# Side-chain swaps in a nanobody against a DUF1508 protein

Our target is a DUF1508 domain-containing protein from Pseudomonadaceae.

Here is its sequence: MPGWYEIKELSSGNRRVLLKNTAHGTLLETLAYPTQEAAEQAINSLRSSCAAVERYKRQMSPGGKNFFVIRDNTGAELLTSKLYDSEAAREQAIATIAQAGLSTELRKHA

And here is the starting nanobody, numbered straight along the chain: QLQLVESGGGLVQAGGSMRLSCAASRNIALNVVGWHRQAPGKQRELVAKILLTITDYADSVKGRFTISRDNTKNTVYLQMNSLKVEDTAVYYCAADDLYGDKTYWGQGTQVTVSS

Backbone model:
């Protein structure tokens, strides 16, 4: 099932990126970015990189939560995911994103 | 849960420099952290924000102010150079929660720029 991207503006003026599809709702919710431009760059980088499994760098937060970053071909971090409660949840999200993240569709967030 | 404490404010002559610090009660490496300011009779406005290497500045402070962070101290800084009287305000540190739409605010530090 194809997905689409949305950019959610927080009350602070920061943005989160969402990847959604009809069957499952929200597949990916990133941590906040400080600008619209940073959020759009994250979408573009994910769209171009989502099937390249080597660009997903698995990380652990200081509080012991699982997350990932996506890096470009120079090693620069492009997208920081939300925190996941388990390695399994993080890996399921990565697998789903690798397919749905190819979408070129950006919808307005309600 | 997250506490932010600003320091470094005070009185400074126009053209001078000042550095503000925002100390967080826990790790903020994954949080967008920002400085806002509120001058008397005006609405609070964004000054600068930072996440990792990504920064954003209000047009009025570009080239004069620099936001930076030291994650080993859970501290974010605002270096203010070439200060103007119109920079006089209470400066607040803010950080978004990692989840949801909650923003944590410090109590603020006064910056007064005299001519």
């Amino acid at each position: 099932m194809p997905g689409w991207y949305e950019i959610k503006e927080l009350s602070s003026g920061n943005r989160r990126v969402l990847l959604k599809n009809t069957a499952h709702g929200t597949l990916l919710e990133t941590l906040a970015y400080p600008t619209q431009e940073a959020a759009e760059q994250a979408i573009n980088s994910l769209r171009s990189s989502c099937a390249a499994v080597e660009r997903y760098k698995r990380q652990m937060s200081p509080g012991g939560k699982n997350f990932f970053v996506i890096r470009d071909n120079t090693g620069a971090e492009l997208l920081t995911s939300k925190l996941y409660d388990s390695e399994a949840a993080r890996e399921q999200a990565i697998a789903t994103i690798a397919q749905a993240g190819l979408s070129t569709e950006l919808r307005k967030h309600a | 849960q997250l506490q932010l404490v600003e320091s470094g404010g005070g009185l400074v002559q126009a053209g001078g420099s000042m550095r503000l610090s925002c100390a967080a009660s826990r790790n903020i490496a994954l949080n967008v952290v920002g400085w806002h300011r509120q001058a008397p009779g005006k609405q609070r406005e964004l000054v600068a924000k930072i996440l990792l290497t990504i920064t954003d500045y209000a047009d009025s402070v570009k080239g004069r102010f620099t936001i930076s962070r030291d994650n080993t101290k859970n501290t974010v800084y605002l270096q203010m150079n070439s200060l103007k009287v119109e920079d006089t305000a209470v400066y607040y540190c803010a950080a978004d929660d990692l989840y949801g739409d909650k923003t944590y605010w410090g109590q603020g530090t006064q910056v007064t720029v005299s001519s």

Every structure and binding effect we discuss is a computed prediction that only experiments could confirm.

## V to W at position 32

Swapping V to W at position 32 leaves the nanobody a weaker predicted binder than the start. V32, in CDR1, nestles against the target's N14, A32, Y33 and P34. With tryptophan there, the nanobody cannot be placed reliably on the target. The likely reason is that a large double ring has no room in a space that suits valine. We keep the starting design.

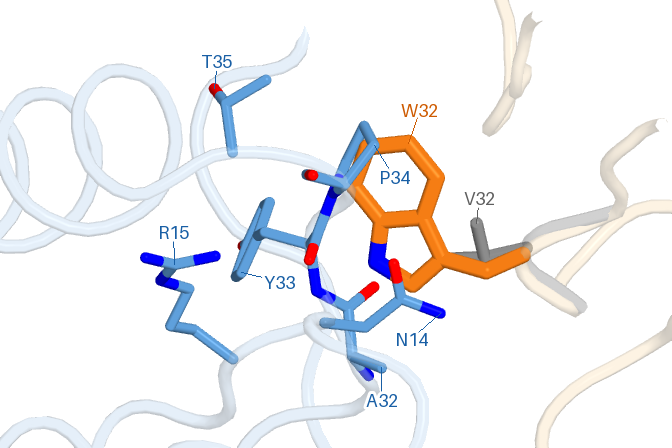
V to W at position 32, overlaid on the earlier pose, with the old side chain gray, the new one orange and target residues including N14, A32, Y33 and P34 blue. Only one of the repeated predictions is pictured each time, with dashes for its possible hydrogen bonds; a bond that most other predictions lack is treated as absent in the text.

## D to K at position 101

With D to K at position 101 installed, we expect an inferior binder. D101, in CDR3, lies against the target's L10 and S11 and hydrogen-bonds to the side chain and backbone of S11. Lysine is longer, reverses the charge and cannot accept hydrogen bonds with its side chain. Any of these could matter, but the variant's pose is too uncertain to say which.

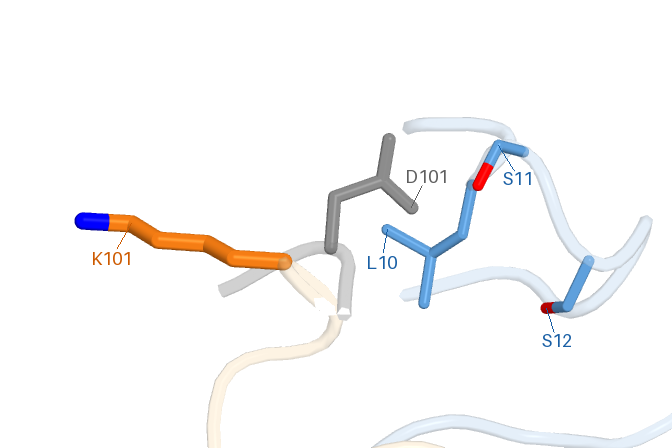
D to K at position 101, overlaid on the earlier pose beside target L10, S11 and S12.

## D to H at position 96

As for D to H at position 96, predicted binding suffers. This CDR3 aspartate hydrogen-bonds to the target's S12 and N14, and the histidine variant has no dependable pose. Histidine can form hydrogen bonds too, but its ring is probably the wrong shape for a spot occupied by a short polar group.

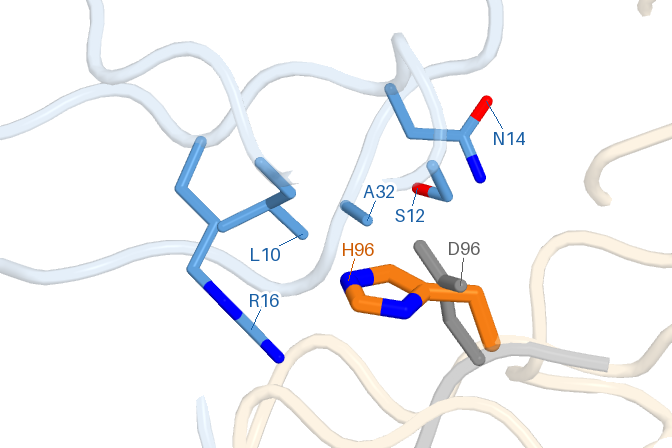
D to H at position 96, overlaid on the earlier pose near target S12, N14 and R16.

## D to R at position 96

With D to R at position 96 in place, the nanobody plausibly binds worse, according to the prediction. Again, no clear arrangement replaces the one in which D96 meets target S12 and N14. Arginine is far longer and would bring a positive charge near the target's R16, so crowding and repulsion are reasonable suspects. The start remains the best design so far.

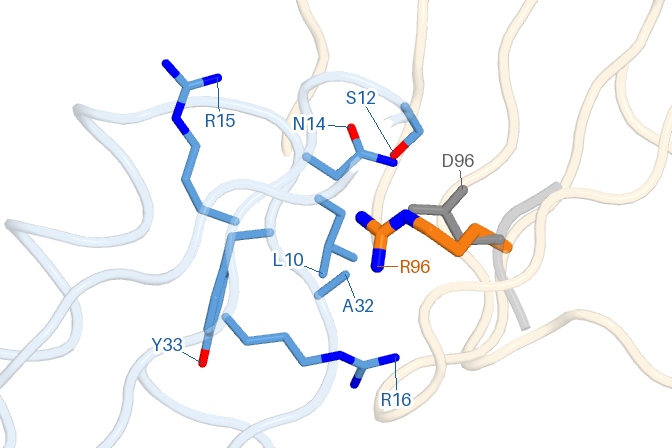
D to R at position 96, overlaid on the earlier pose near target S12, N14, R15 and R16.

## D to E at position 97 and L to A at position 98

Introducing D to E at position 97 together with L to A at position 98 greatly increases predicted affinity. These CDR3 positions keep their backbone hydrogen bonds to target R16. Position 98 gives up leucine's contact with target L31 and gains a backbone-to-backbone hydrogen bond with target A32.

The effects spread along the loop. The binder's Y99 now rests against target T30 and L79 and hydrogen-bonds to E77, while its D101 loses contact with target L10 and its hydrogen bonds to S11. Perhaps the smaller alanine lets the loop settle closer, though we cannot divide the credit between swaps made together. We carry both forward.

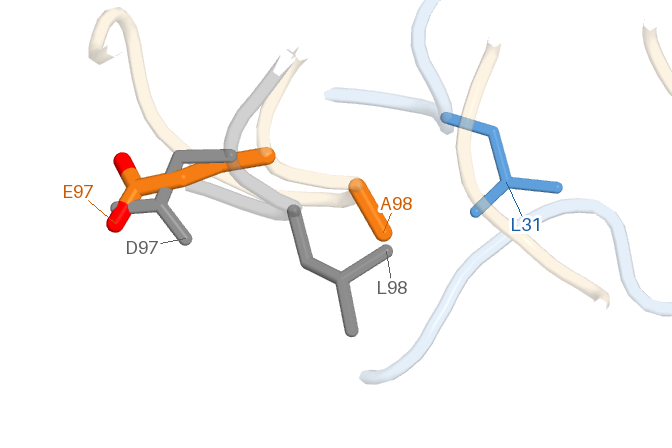
D to E at position 97 and L to A at position 98 near target L31, with the old binder overlaid on the new pose.

## A to Q at position 98

Swapping A to Q at position 98 leaves a much weaker predicted binder than the best design so far. The backbone still bonds to target R16, but its link to the backbone of target A32 disappears. Leucine lacked that link too, which suggests that a long side chain holds this stretch away from the target.

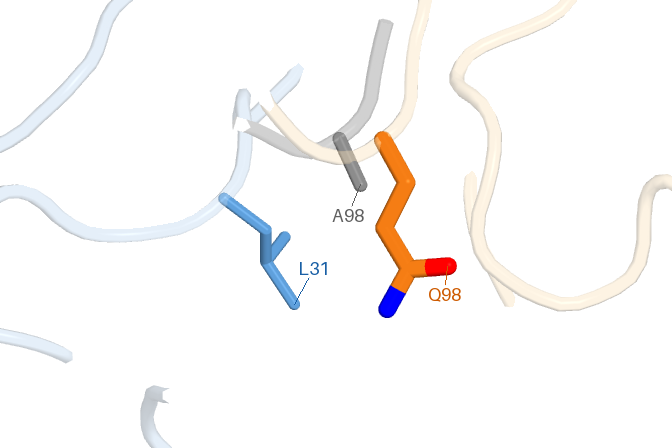
A to Q at position 98, beside target L31.

## A to S at position 98

With A to S at position 98 installed, the nanobody is predicted to be a far inferior binder. Yet serine preserves the backbone hydrogen bonds to target R16 and A32, so the contacts do not explain the drop. One possibility is that a hydroxyl is costly to bury beside the target's nonpolar L31. Alanine stays.

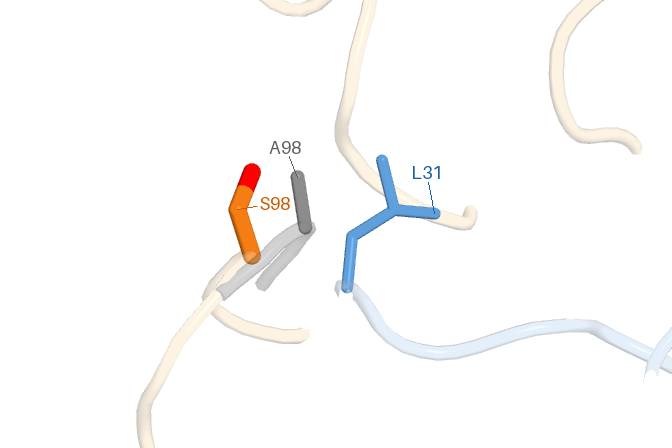
A to S at position 98, beside target L31.

## I to A at position 54

When we turn to I to A at position 54, predicted binding improves. In CDR2, I54 touches the target's P34 and reaches A38 in a helix, whereas alanine touches only P34. Elsewhere, binder V32 loses contact with target A32, D96 loses its hydrogen bond to target S12, and D101 loses a salt bridge to target K8.

These losses offer no explanation for a gain, although less bulk might let CDR2 sit more comfortably. This variant becomes the best design so far.

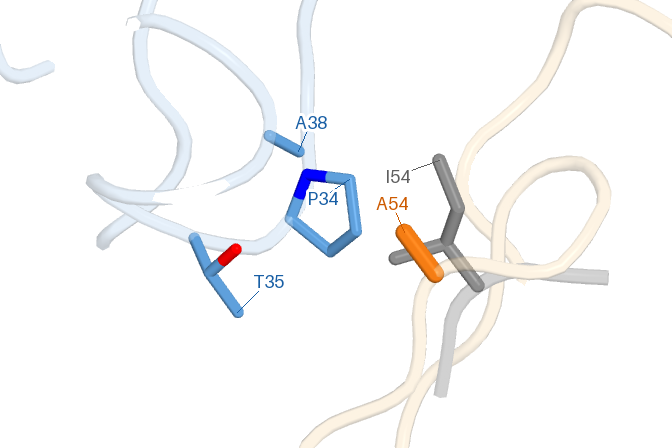
I to A at position 54, with target P34, T35 and A38.

## Y to N at position 99

With Y to N at position 99 in place, the nanobody is expected to bind far worse. Consider what Y99 does: it lies against the target's T30, L31, L79 and T80, and hydrogen-bonds to E77 and the backbone of T80. The asparagine variant has no trustworthy pose. Asparagine is polar, but it presumably lacks the reach and broad surface to span this patch. We keep tyrosine.

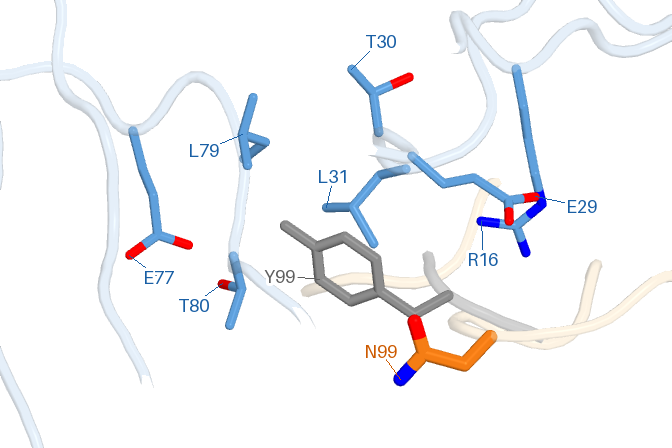
Y to N at position 99, among target T30, L31, E77, L79 and T80.

## L to R at position 52

Introducing L to R at position 52 increases computed affinity. The CDR2 leucine only grazes target A76. Arginine makes fuller contact with it and adds a hydrogen bond to the backbone of target E77. Its chemistry seems well suited to this loop, offering a long stem to lie along the surface and a tip that donates hydrogen bonds. R52 joins E97, A98 and A54 in the best design so far.

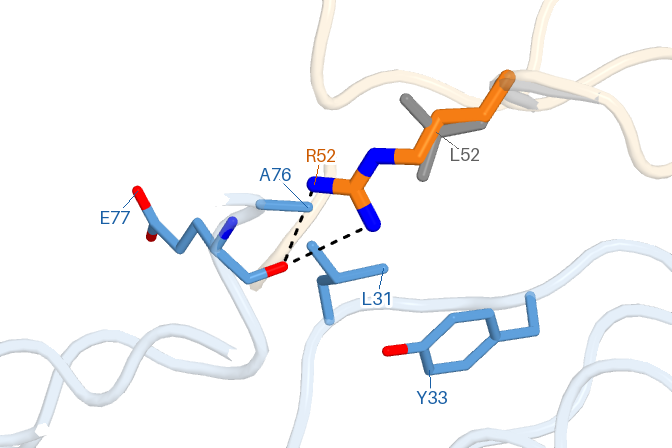
L to R at position 52, with target L31, Y33, A76 and E77.

## V to L at position 32 and Y to S at position 99

Combining V to L at position 32 with Y to S at position 99 leaves a much weaker predicted binder, with no reliable placement on the target. Leucine adds bulk where V32 meets target N14, Y33 and P34, while serine removes the ring that spans target T30, L31, L79 and T80. Losing tyrosine may be enough, given the asparagine step, but we cannot judge leucine separately.

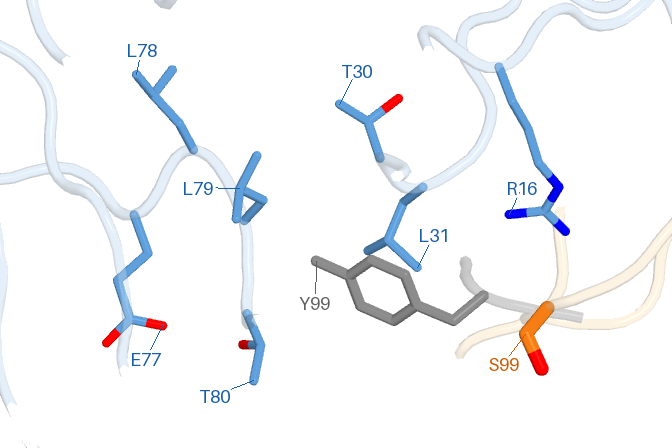
Y to S at position 99, among target T30, L31, E77, L79 and T80.

## A to L at position 54 and E to A at position 97

With A to L at position 54 and E to A at position 97 installed, the prediction is an inferior binder. Leucine touches target P34, just as alanine does. E97 by now only brushes target A32, whereas A97 makes a backbone hydrogen bond to target R16. Binder D101 also regains its contact with target L10 and its hydrogen bonds to S11.

So contacts return while the design falls behind, and they do not tell us which swap is responsible. We keep neither.

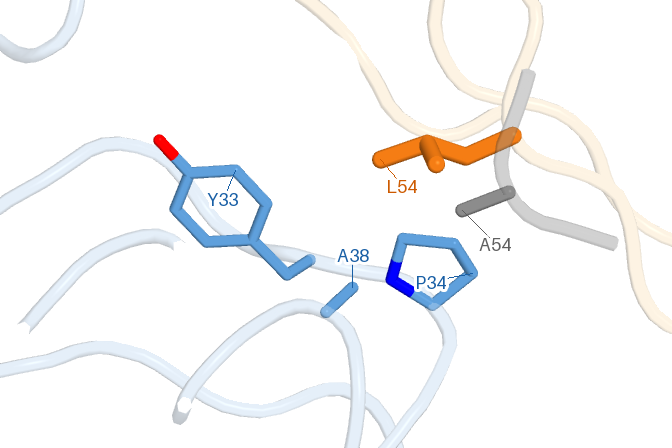
A to L at position 54, with target Y33, P34 and A38.

## K to L at position 49

In the case of K to L at position 49, modelled binding suffers badly. K49, in CDR2, leans on target P34 and hydrogen-bonds to its backbone and to target N14. With leucine, the complex becomes uncertain. Leucine offers a nonpolar surface but has no side-chain donor, so the loss of lysine's charged tip is the likely cause.

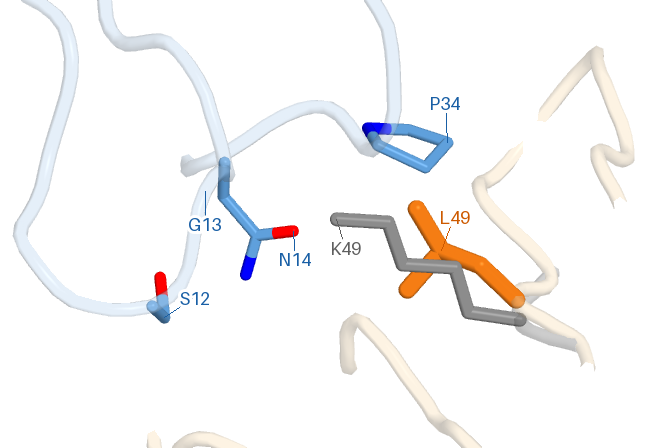
K to L at position 49, overlaid on the earlier pose near target S12, G13, N14 and P34.

## D to N at position 96

With D to N at position 96 in place, the nanobody is predicted to bind about as well as before. Asparagine keeps aspartate's hydrogen bond to target N14 and is nearly the same size. Set beside the histidine and arginine steps, this suggests that a compact polar shape matters more here than a negative charge. With no clear gain, we stay with D96.

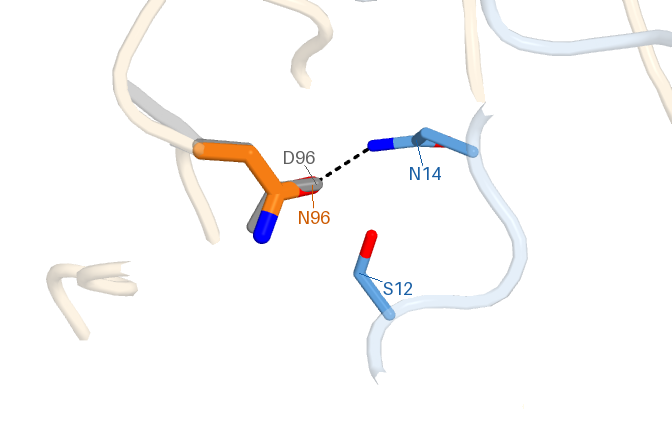
D to N at position 96, beside target S12 and N14.

## V to T at position 32

Introducing V to T at position 32 decreases predicted affinity. Threonine still touches target N14 and P34 and adds a hydrogen bond to the backbone of target A32, but it loses contact with Y33. Elsewhere, binder L51 picks up target L31, and E97 regains its backbone bond to target R16.

Why is that not enough? Threonine has much the same shape as valine, with a hydroxyl replacing a methyl, so nonpolar contact may be worth more here than the added hydrogen bond. Valine stays.

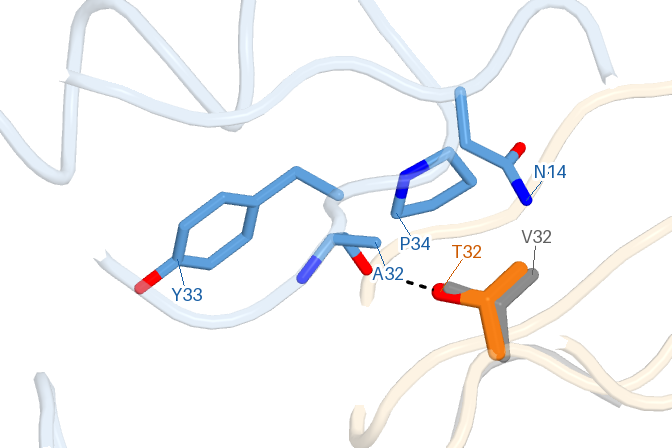
V to T at position 32, with target N14, A32, Y33 and P34.

## L to R at position 30 and R to G at position 52

Pairing L to R at position 30 with R to G at position 52 leaves the nanobody a weaker binder in the prediction. In CDR1, L30 touches target L31 and E77. Arginine there forms a salt bridge with E77 but lets go of L31. Meanwhile, glycine at 52 makes no lasting contact, giving up target A76 and the backbone of E77. The salt bridge apparently fails to offset the losses, though either swap could be at fault.

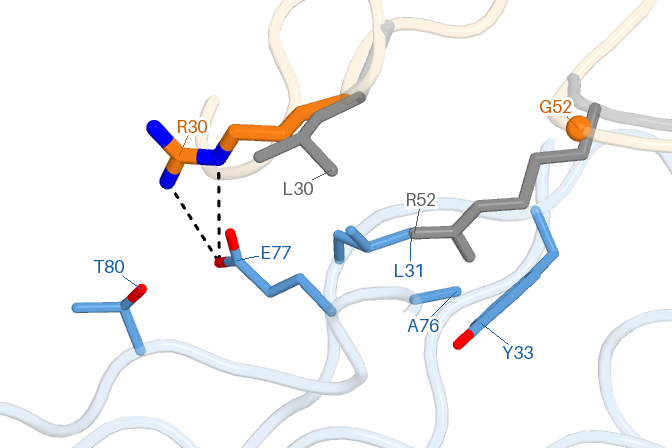
L to R at position 30 and R to G at position 52, near target L31, A76 and E77.

## Y to V at position 99

With Y to V at position 99 installed, we expect a far inferior binder, and no convincing pose emerges. Valine is nonpolar but short, and it has no hydroxyl to stand in for tyrosine's hydrogen bonding to target E77 and T80. Hydrophobic character alone seems no more sufficient here than polarity alone.

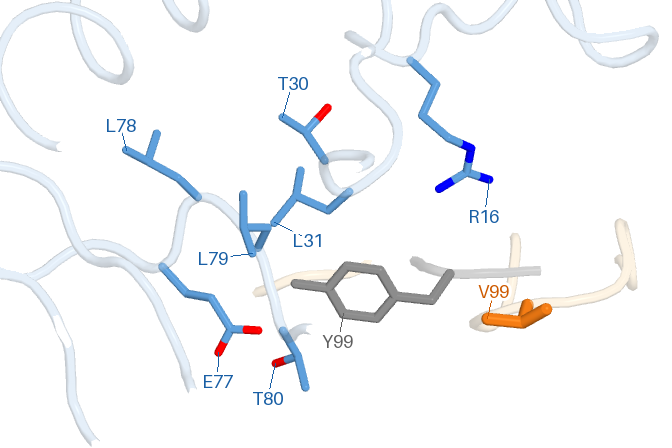
Y to V at position 99, overlaid on the earlier pose among target T30, L31, E77, L79 and T80.

## K to H at position 49 and Y to F at position 99

As for K to H at position 49 with Y to F at position 99, predicted binding suffers greatly, and the pose is unresolved. Histidine is shorter than lysine and usually neutral, so it may miss target N14 and the P34 backbone. Phenylalanine keeps the ring but lacks the hydroxyl for bonding near target E77 and T80. Because the swaps come together, this step does not prove that the hydroxyl is essential. Neither is carried forward.

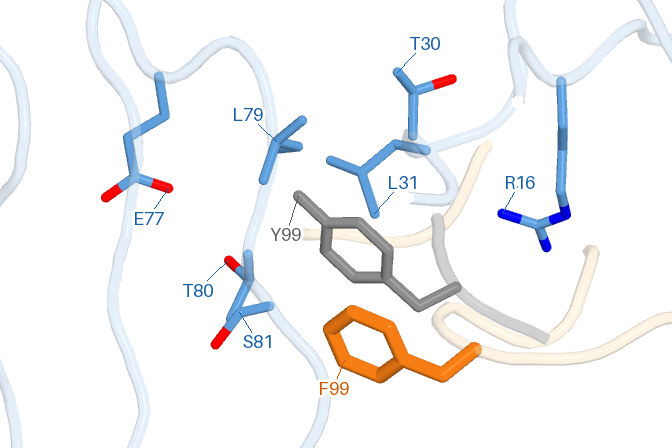
Y to F at position 99, among target T30, L31, E77, L79 and T80.

## The design with R52, A54, E97 and A98

The best design overall carries L to R at position 52, I to A at position 54, D to E at position 97 and L to A at position 98. It is predicted to bind far better than the start, and its interface is modelled with confidence.

Here is its sequence: QLQLVESGGGLVQAGGSMRLSCAASRNIALNVVGWHRQAPGKQRELVAKILRTATDYADSVKGRFTISRDNTKNTVYLQMNSLKVEDTAVYYCAADEAYGDKTYWGQGTQVTVSS

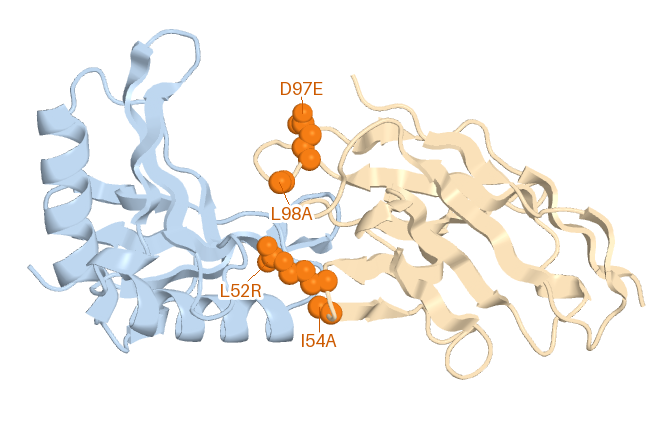
The whole final complex, with the target pale blue, the binder pale orange and the side chains that differ from the start as orange spheres.

So what does this target want from a binder? In CDR3, the predictions favor alanine at 98, whose backbone meets target R16 and A32, and tyrosine at 99, which spans the patch from target T30 and L31 to E77, L79 and T80. Position 96 does best with a short polar side chain, aspartate or asparagine, facing target N14.

Around target N14 and P34, they favor a compact, nonpolar valine at binder position 32, a hydrogen-bonding lysine at 49 and a small alanine at 54. At 52, they favor arginine's reach toward target A76 and the backbone of E77.

They argue against great bulk or added polarity at 32, leucine at 49, larger side chains at 96, even a modest enlargement at 98, small replacements at 99 and lysine at 101. Across these steps, the predictions favor side chains whose size and polarity fit their surroundings, and an added contact does not reliably make a better design.